# Designing a minibinder for ribonuclease P protein

The target is the ribonuclease P protein component from Bacteroidota.

Target sequence: MSTTRIHQRFTLQAVERLKLRKQIETLFQTGEAFSVFPLRVVYQYLPERGEAEPSPVRIGFSIPKKRLRKAVQRNRVRRLLKEAWRLQKHALYAQVPATAQLHCFFIYTGNDQFTFPDAEKVVKKVMGRLLRIVNPAPESGQGETAAGANA

Starting binder: DDDDDADDMSDSDFIRLLRFSREYLENGGVSPNHPDVQLYLKYSGNDELLKIIFNIAYSLLYGDDDDDADDIDDDDEVDAKYARFSSSIRQQQ

This is the structural model for those sequences.
């Protein structure tokens, strides 16, 4: 009945969120970062998925107050980023091996002029980088120096 | 144009300064010999970016992921804590 909604399911459930303080602390202690303005992305690929971790990816969002002083502004940006992520996440989920997990955190460093097309565009670029991180070139460890060199 | 606004800070430096800021907040200070003191000073000409990083560290440590219950207290307290942090690090020059 909800098969199309399941395959195009655009919800973001608790098991898909990075909210546990221990997980966030570990990510920021040991993760790597890249930038696609207005986002900085902190990520860590975990080759061994923890027990009771049904999602291949956990994502968190940080919208600092310094540039977006009003809560309504920050909540709007967070909603736009969550929406853009939800619409695009399944390609990434399909590429994470069953034994592995990706943790990532989106940090917004832009202003209050952020629109959904902006969110869709930046998340698409971020997704391309994350896809190469979880599925590096299979044969010669080729060319893409950043992904192959990550610790 | 998205890549042009990376603020001239490498992603590695960004994450290190975020960790450094969090360490300061958790411990009420950092060692004068901490290796990231020099990294902080490298970017001391971009106070806005250092404030943003400090605010992120503060939010990760004391805030919720989409809770804004501390809008008012955050602004003044975080600014005061950042000023103390910045002053403390600059005194180690």
């Amino acid at each position: 009945m909800s098969t199309t909604r399941i395959h195009q399911r655009f919800t973001l459930q608790a098991v898909e969120r990075l909210k546990l303080r221990k997980q966030i602390e570990t990510l920021f202690q040991t993760g790597e970062a890249f930038s696609v303005f207005p986002l900085r992305v902190v990520y860590q690929y975990l080759p061994e998925r923890g027990e009771a971790e049904p999602s291949p990816v956990r994502i968190g969002f940080s919208i600092p107050k310094k540039r977006l002083r009003k809560a309504v502004q920050r909540n709007r940006v967070r909603r736009l980023l969550k929406e853009a992520w939800r619409l695009q996440k399944h390609a990434l989920y399909a590429q994470v091996p069953a034994t592995a997990q990706l943790h990532c955190f989106f940090i917004y460093t832009g202003n209050d002029q952020f629109t959904f097309p902006d969110a869709e565009k930046v998340v698409k670029k971020v997704m391309g980088r994350l896809l190469r991180i979880v599925n590096p070139a299979p044969e010669s460890g080729q060319g893409e120096t950043a992904a192959g060199a990550n610790a | 144009d998205d890549d042009d606004d990376a603020d001239d800070m490498s992603d590695s430096d960004f994450i290190r300064l975020l960790r450094f800021s969090r360490e300061y907040l958790e411990n009420g200070g950092v060692s004068p010999n901490h290796p990231d003191v020099q990294l902080y000073l490298k970017y001391s000409g971009n106070d806005e970016l250092l404030k943003i990083i400090f605010n992120i560290a503060y939010s990760l440590l004391y805030g919720d992921d989409d809770d804004d219950a501390d809008d008012i207290d955050d602004d003044d307290e975080v600014d005061a804590k950042y000023a103390r942090f910045s002053s403390s690090i600059r005194q180690q020059q």

All structures and outcomes here are model predictions rather than experimental measurements.

## The opening loop and helices 1 and 3

If we introduce Asp5Ala/Glu77Ala into the starting binder, should we expect it to improve?

Prediction: No, expect no meaningful change, so the starting binder remains the current lead. Loop residue Asp5 rests against target Phe37, which alanine only grazes. Position 77 has no lasting target contact either way.

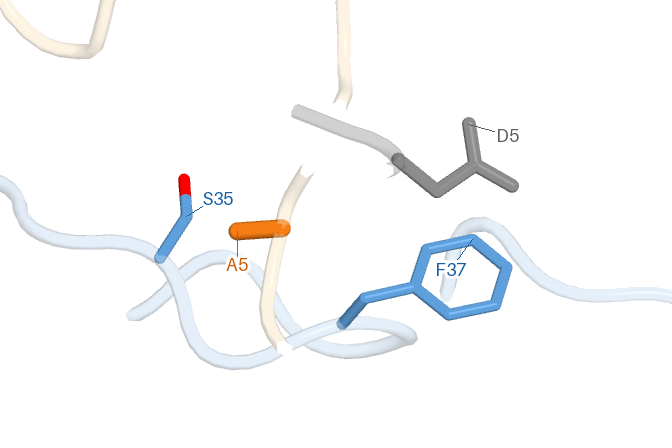
Asp5Ala near target Ser35 and Phe37, with the old side chain gray, the new one orange and target residues blue. These views use one predicted model apiece and draw its polar contacts as dashes; only those that persist from model to model count as bonds in the text.

How does Met9Ile/Ile56Val affect affinity for the target?

Prediction: Computed affinity increases, and this variant becomes the lead. Loop position 9 keeps its backbone hydrogen bond to target Arg40, while Val56 in helix 3 lies against target Pro64 and Ile107, as isoleucine does. These unchanged contacts do not explain the gain.

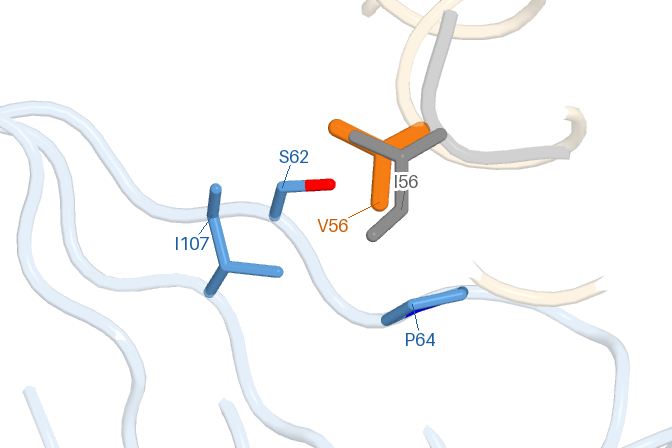
Ile56Val beside target Ser62, Pro64 and Ile107.

How should Asp1Lys/Asp11Ile bind relative to the current lead?

Prediction: Binding is likely impaired, and the lead stands. In helix 1, Asp11 hydrogen-bonds to target Ser35 and forms a salt bridge with target Arg40. Isoleucine still touches target Ala33 and Phe34 but cannot make those polar bonds. This probably explains the decline, since neither residue at position 1 holds a contact.

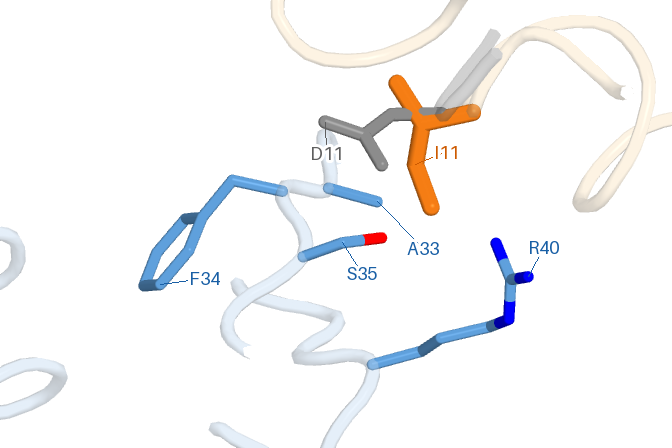
Asp11Ile among target Ala33, Phe34, Ser35 and Arg40.

What is the net effect of Val56Thr/Asp65Asn on binding?

Prediction: No net effect is expected, so neither change is kept. Threonine, shaped like valine but more polar, stays against target Ile107 and loses target Pro64. Loop residue Asp65 only brushes target Arg78, so asparagine has little to give up.

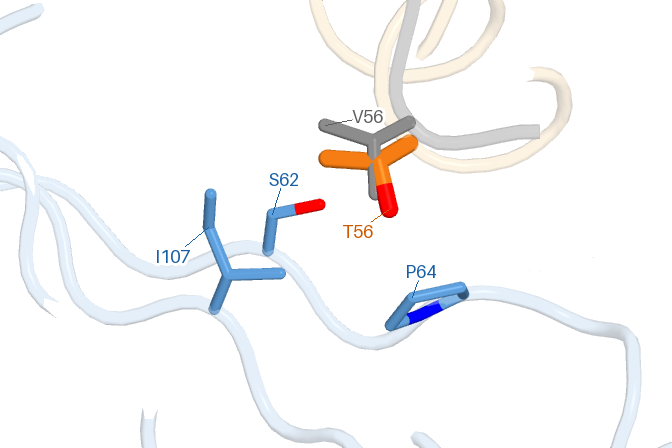
Val56Thr beside target Ser62, Pro64 and Ile107.

Should we expect Arg22Glu/Leu60Trp to improve the binder?

Prediction: No, expect a decline, which leaves the lead in place. Arg22 in helix 1 forms a salt bridge with target Glu25, and glutamate replaces that attraction with a like charge. Trp60 in helix 3 meets the same target residues as leucine: Ile24, Phe28 and Phe105. The charge reversal is a plausible cause, though tryptophan's bulk may contribute.

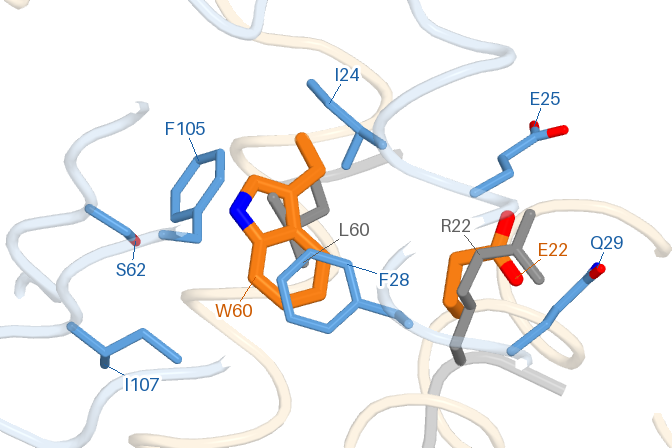
Leu60Trp and Arg22Glu with target Ile24, Glu25, Phe28 and Phe105.

What does Ile15Leu/Ala69Ile do to affinity?

Prediction: Modelled affinity shows no discernible shift, and the lead is retained. In helix 1, Ile15 touches target Val42, and leucine also reaches target Glu32 and Ala33. Loop position 69 loses a faint contact with target Asn75, and binder Asp66 loses its salt bridge to target Lys19. Gains and losses may cancel.

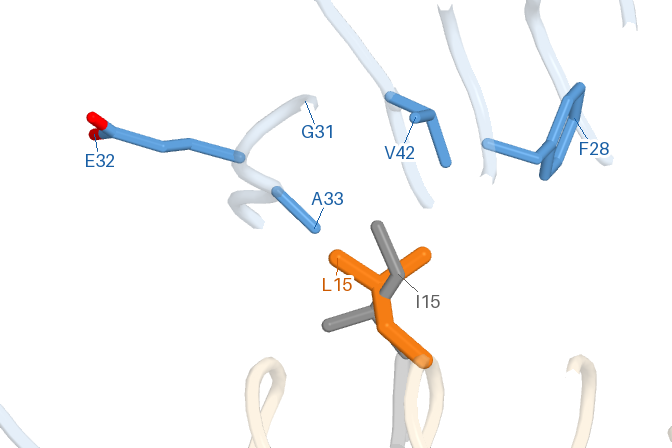
Ile15Leu near target Glu32, Ala33 and Val42.

## Helix 1 and the contact with target Arg67

How should Phe14Gln/Ile15Phe compare with the current lead?

Prediction: Binding is likely severely impaired, and the variant is dropped. In the lead, Phe14 lies against target Arg40 and Ile107, with Ile15 against target Val42. The variant has no reliable pose, so its contacts are unknown. Losing the ring at 14 or crowding position 15 could each disrupt the fit.

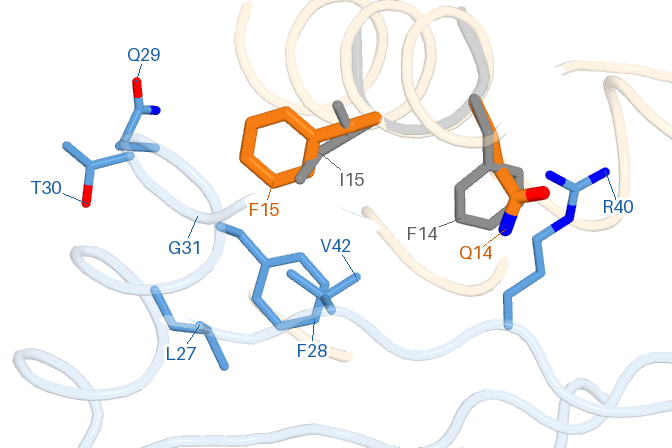
Ile15Phe and Phe14Gln laid onto the lead's pose, near target Phe28, Arg40 and Val42.

What is the net effect of Asp11Trp/Glu26Arg?

Prediction: A large net loss in binding is expected, so the lead stays. No dependable placement emerges. Arg26 would remove the like-charge pairing of binder Glu26 with target Glu25, but tryptophan sacrifices Asp11's carboxylate. Together with the isoleucine variant, this suggests that target Ser35 and Arg40 favor a small acidic partner.

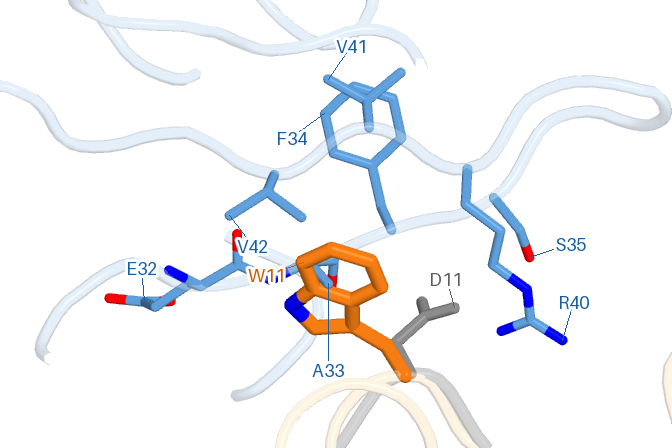
Asp11Trp laid onto the lead's pose, near target Ala33, Phe34, Ser35 and Arg40.

If we introduce Phe14Pro/Arg19Gln, should the binder improve?

Prediction: No, expect a steep decline, and the changes are discarded. The variant cannot be placed with confidence. Proline removes Phe14's ring and tends to break helices. Glutamine may be too short to replace Arg19, which hydrogen-bonds to the target backbone at Phe28, Gln29 and Gly31. Either could be responsible.

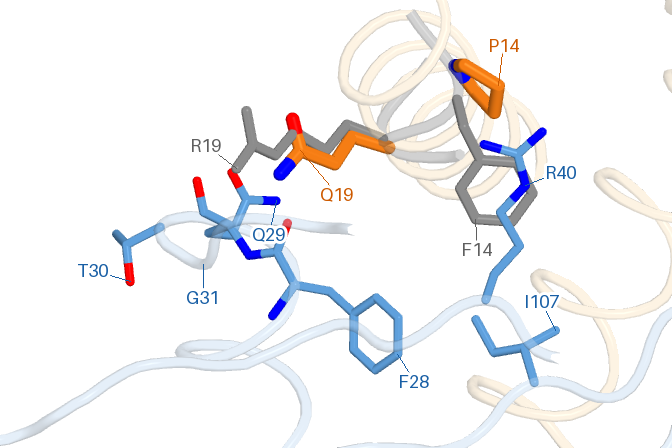
Arg19Gln and Phe14Pro laid onto the lead's pose, near target Phe28, Gln29, Gly31, Arg40 and Ile107.

How does Phe14Gln/Glu48Tyr affect affinity?

Prediction: Computed affinity falls sharply, and the lead is unchanged. The pose is again uncertain. Tyrosine cannot reproduce the salt bridge from Glu48, in helix 3, to target Arg67. Every variant lacking Phe14 fares very poorly, which implicates that ring, although it is never changed alone.

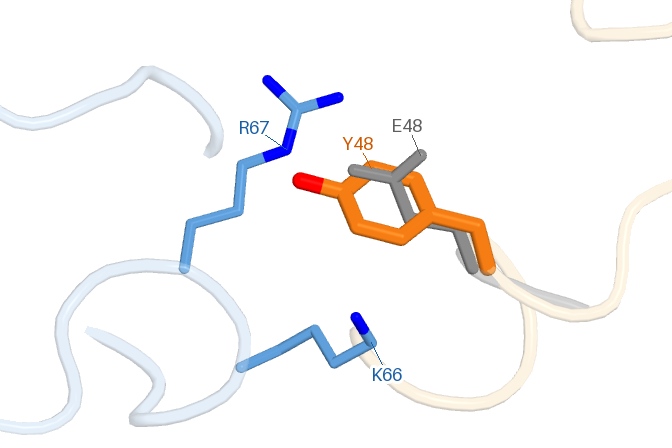
Glu48Tyr laid onto the lead's pose, beside target Lys66 and Arg67.

## Helix 3, the acidic loops and position 15

How should Asn55Glu/Asp65Tyr bind relative to the current lead?

Prediction: Binding is likely greatly improved, and this variant takes the lead. Asn55 in helix 3 only skims target Pro64, Lys65 and Lys66. The longer glutamate settles against them and hydrogen-bonds to the backbone of both lysines, its charge suiting this basic loop. Tyr65 trades aspartate's faint contact with target Arg78 for packing against target Lys19, Arg21 and Ile24. Both changes add contacts, so neither can take sole credit.

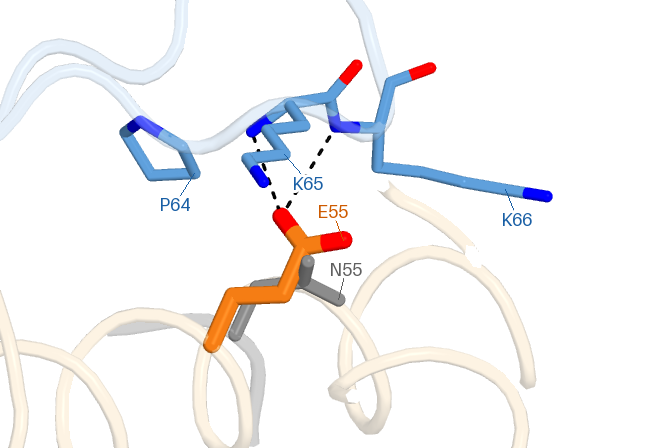
Asn55Glu against target Pro64, Lys65 and Lys66.

What is the net effect of Asp8Arg/Ile15Leu?

Prediction: A net gain in binding is expected, making this the new lead. Leu15 again extends beyond target Val42 to Glu32 and Ala33, while loop position 8 has no persistent contact before or after. Because Ile15Leu gives no gain alongside Ala69Ile, the benefit may depend on Arg8 or on the updated lead.

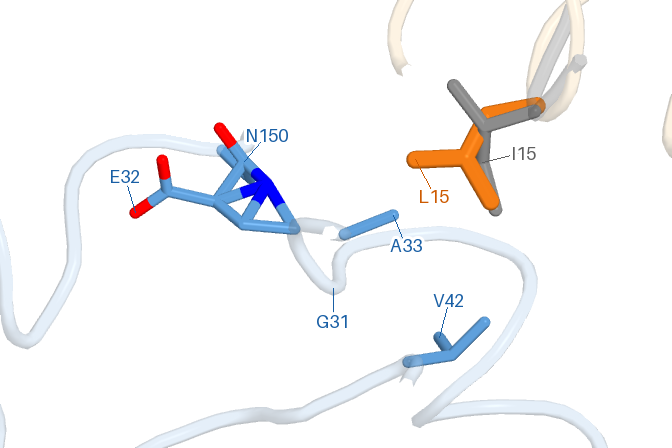
Ile15Leu near target Gly31, Glu32, Ala33 and Val42.

Should we expect Asp3Pro/Leu49Ile to improve the binder?

Prediction: No, expect no meaningful change, and the lead holds. Proline gives up only loop residue Asp3's slight touch on target Phe37. Position 49 in helix 3 does not engage the target with either side chain. Binder Asp7 loses its backbone hydrogen bond to target Arg40, apparently at little cost.

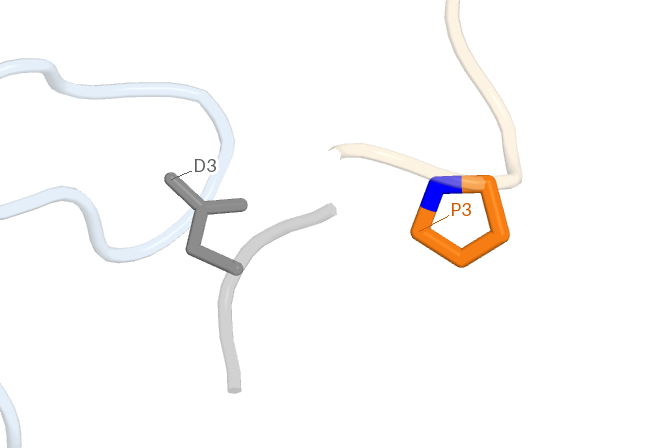
Asp3Pro with the old binder laid onto the new pose and no target residue close enough to draw.

What does Ile52Val/Asp75Glu do to affinity?

Prediction: Modelled affinity decreases, so the variant is set aside. Ile52 in helix 3 lies against target Pro64, Lys66 and Arg67. The shorter valine loses Lys66, and binder Glu48 also loses its hold on Lys66 and Arg67. Loop position 75 gives up only a marginal contact with target Lys65, so reduced packing at 52 seems the likelier cause.

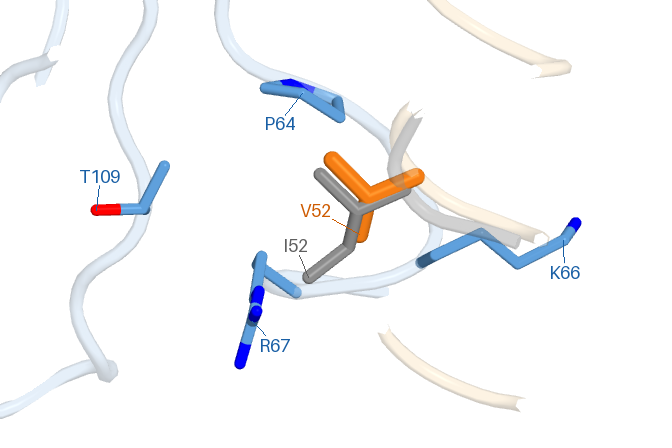
Ile52Val beside target Pro64, Lys66 and Arg67.

How should Asp7Asn/Leu60Val compare with the current lead?

Prediction: Binding is likely comparable, and the lead is kept. Asn7 preserves the loop's backbone hydrogen bond to target Arg40 but loses the salt bridge to target Arg67. Val60 lacks leucine's backbone hydrogen bond to target Arg21, yet stays against target Phe28 and adds Ile24. A smaller hydrophobic residue seems tolerated here.

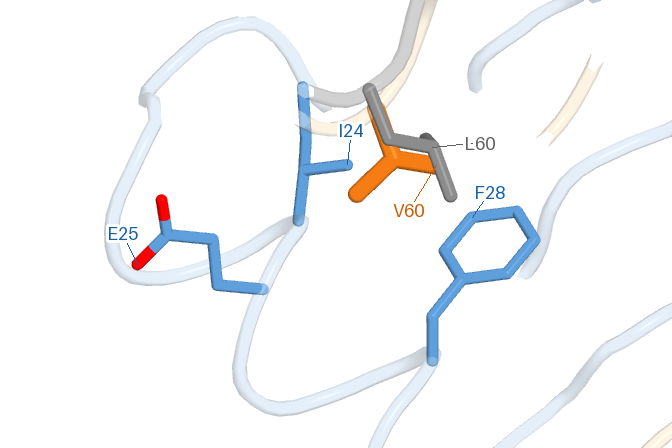
Leu60Val near target Ile24, Glu25 and Phe28.

## What the target wants from a binder

The best design carries Asp8Arg/Met9Ile/Ile15Leu/Asn55Glu/Ile56Val/Asp65Tyr. It has a confidently modelled interface and is predicted to bind far better than the starting binder.

Final binder: DDDDDADRISDSDFLRLLRFSREYLENGGVSPNHPDVQLYLKYSGNDELLKIIFEVAYSLLYGDYDDDADDIDDDDEVDAKYARFSSSIRQQQ

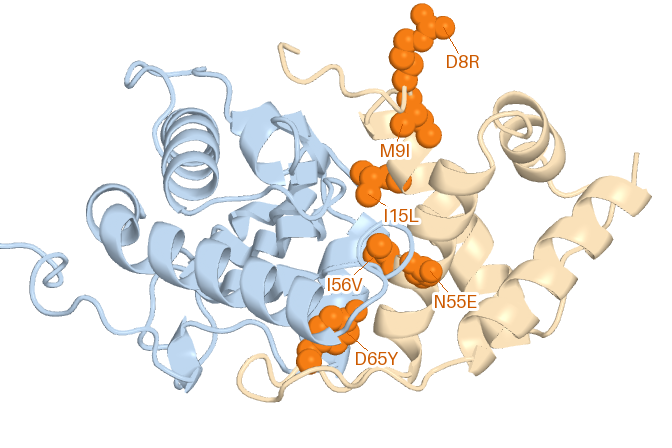
The final complex, with the target pale blue, the binder pale orange and side chains that differ from the start as orange spheres.

Since changes come in pairs, individual roles are inferred. On binder helix 1, the predictions favor a small acid at 11 for target Ser35 and Arg40, phenylalanine at 14 against target Arg40 and Ile107, and leucine or isoleucine at 15 against target Val42. They also favor keeping Arg19 for the target backbone around Gln29, and Arg22 opposite target Glu25.

On helix 3, they favor glutamates at 48 and 55, with isoleucine at 52, along the target's basic loop from Pro64 to Arg67. Valine or threonine suits 56, and leucine or valine suits 60. Beyond the helix, Tyr65 covers target Lys19 and Ile24, while loop aspartates pair with target lysines and arginines.

The predictions argue against replacing Phe14, putting a hydrophobic residue at 11, reversing the charge at 22 or shortening 52. Large aromatics at 15, 48 and 60 appear only in variants predicted to bind worse, so they also warrant caution.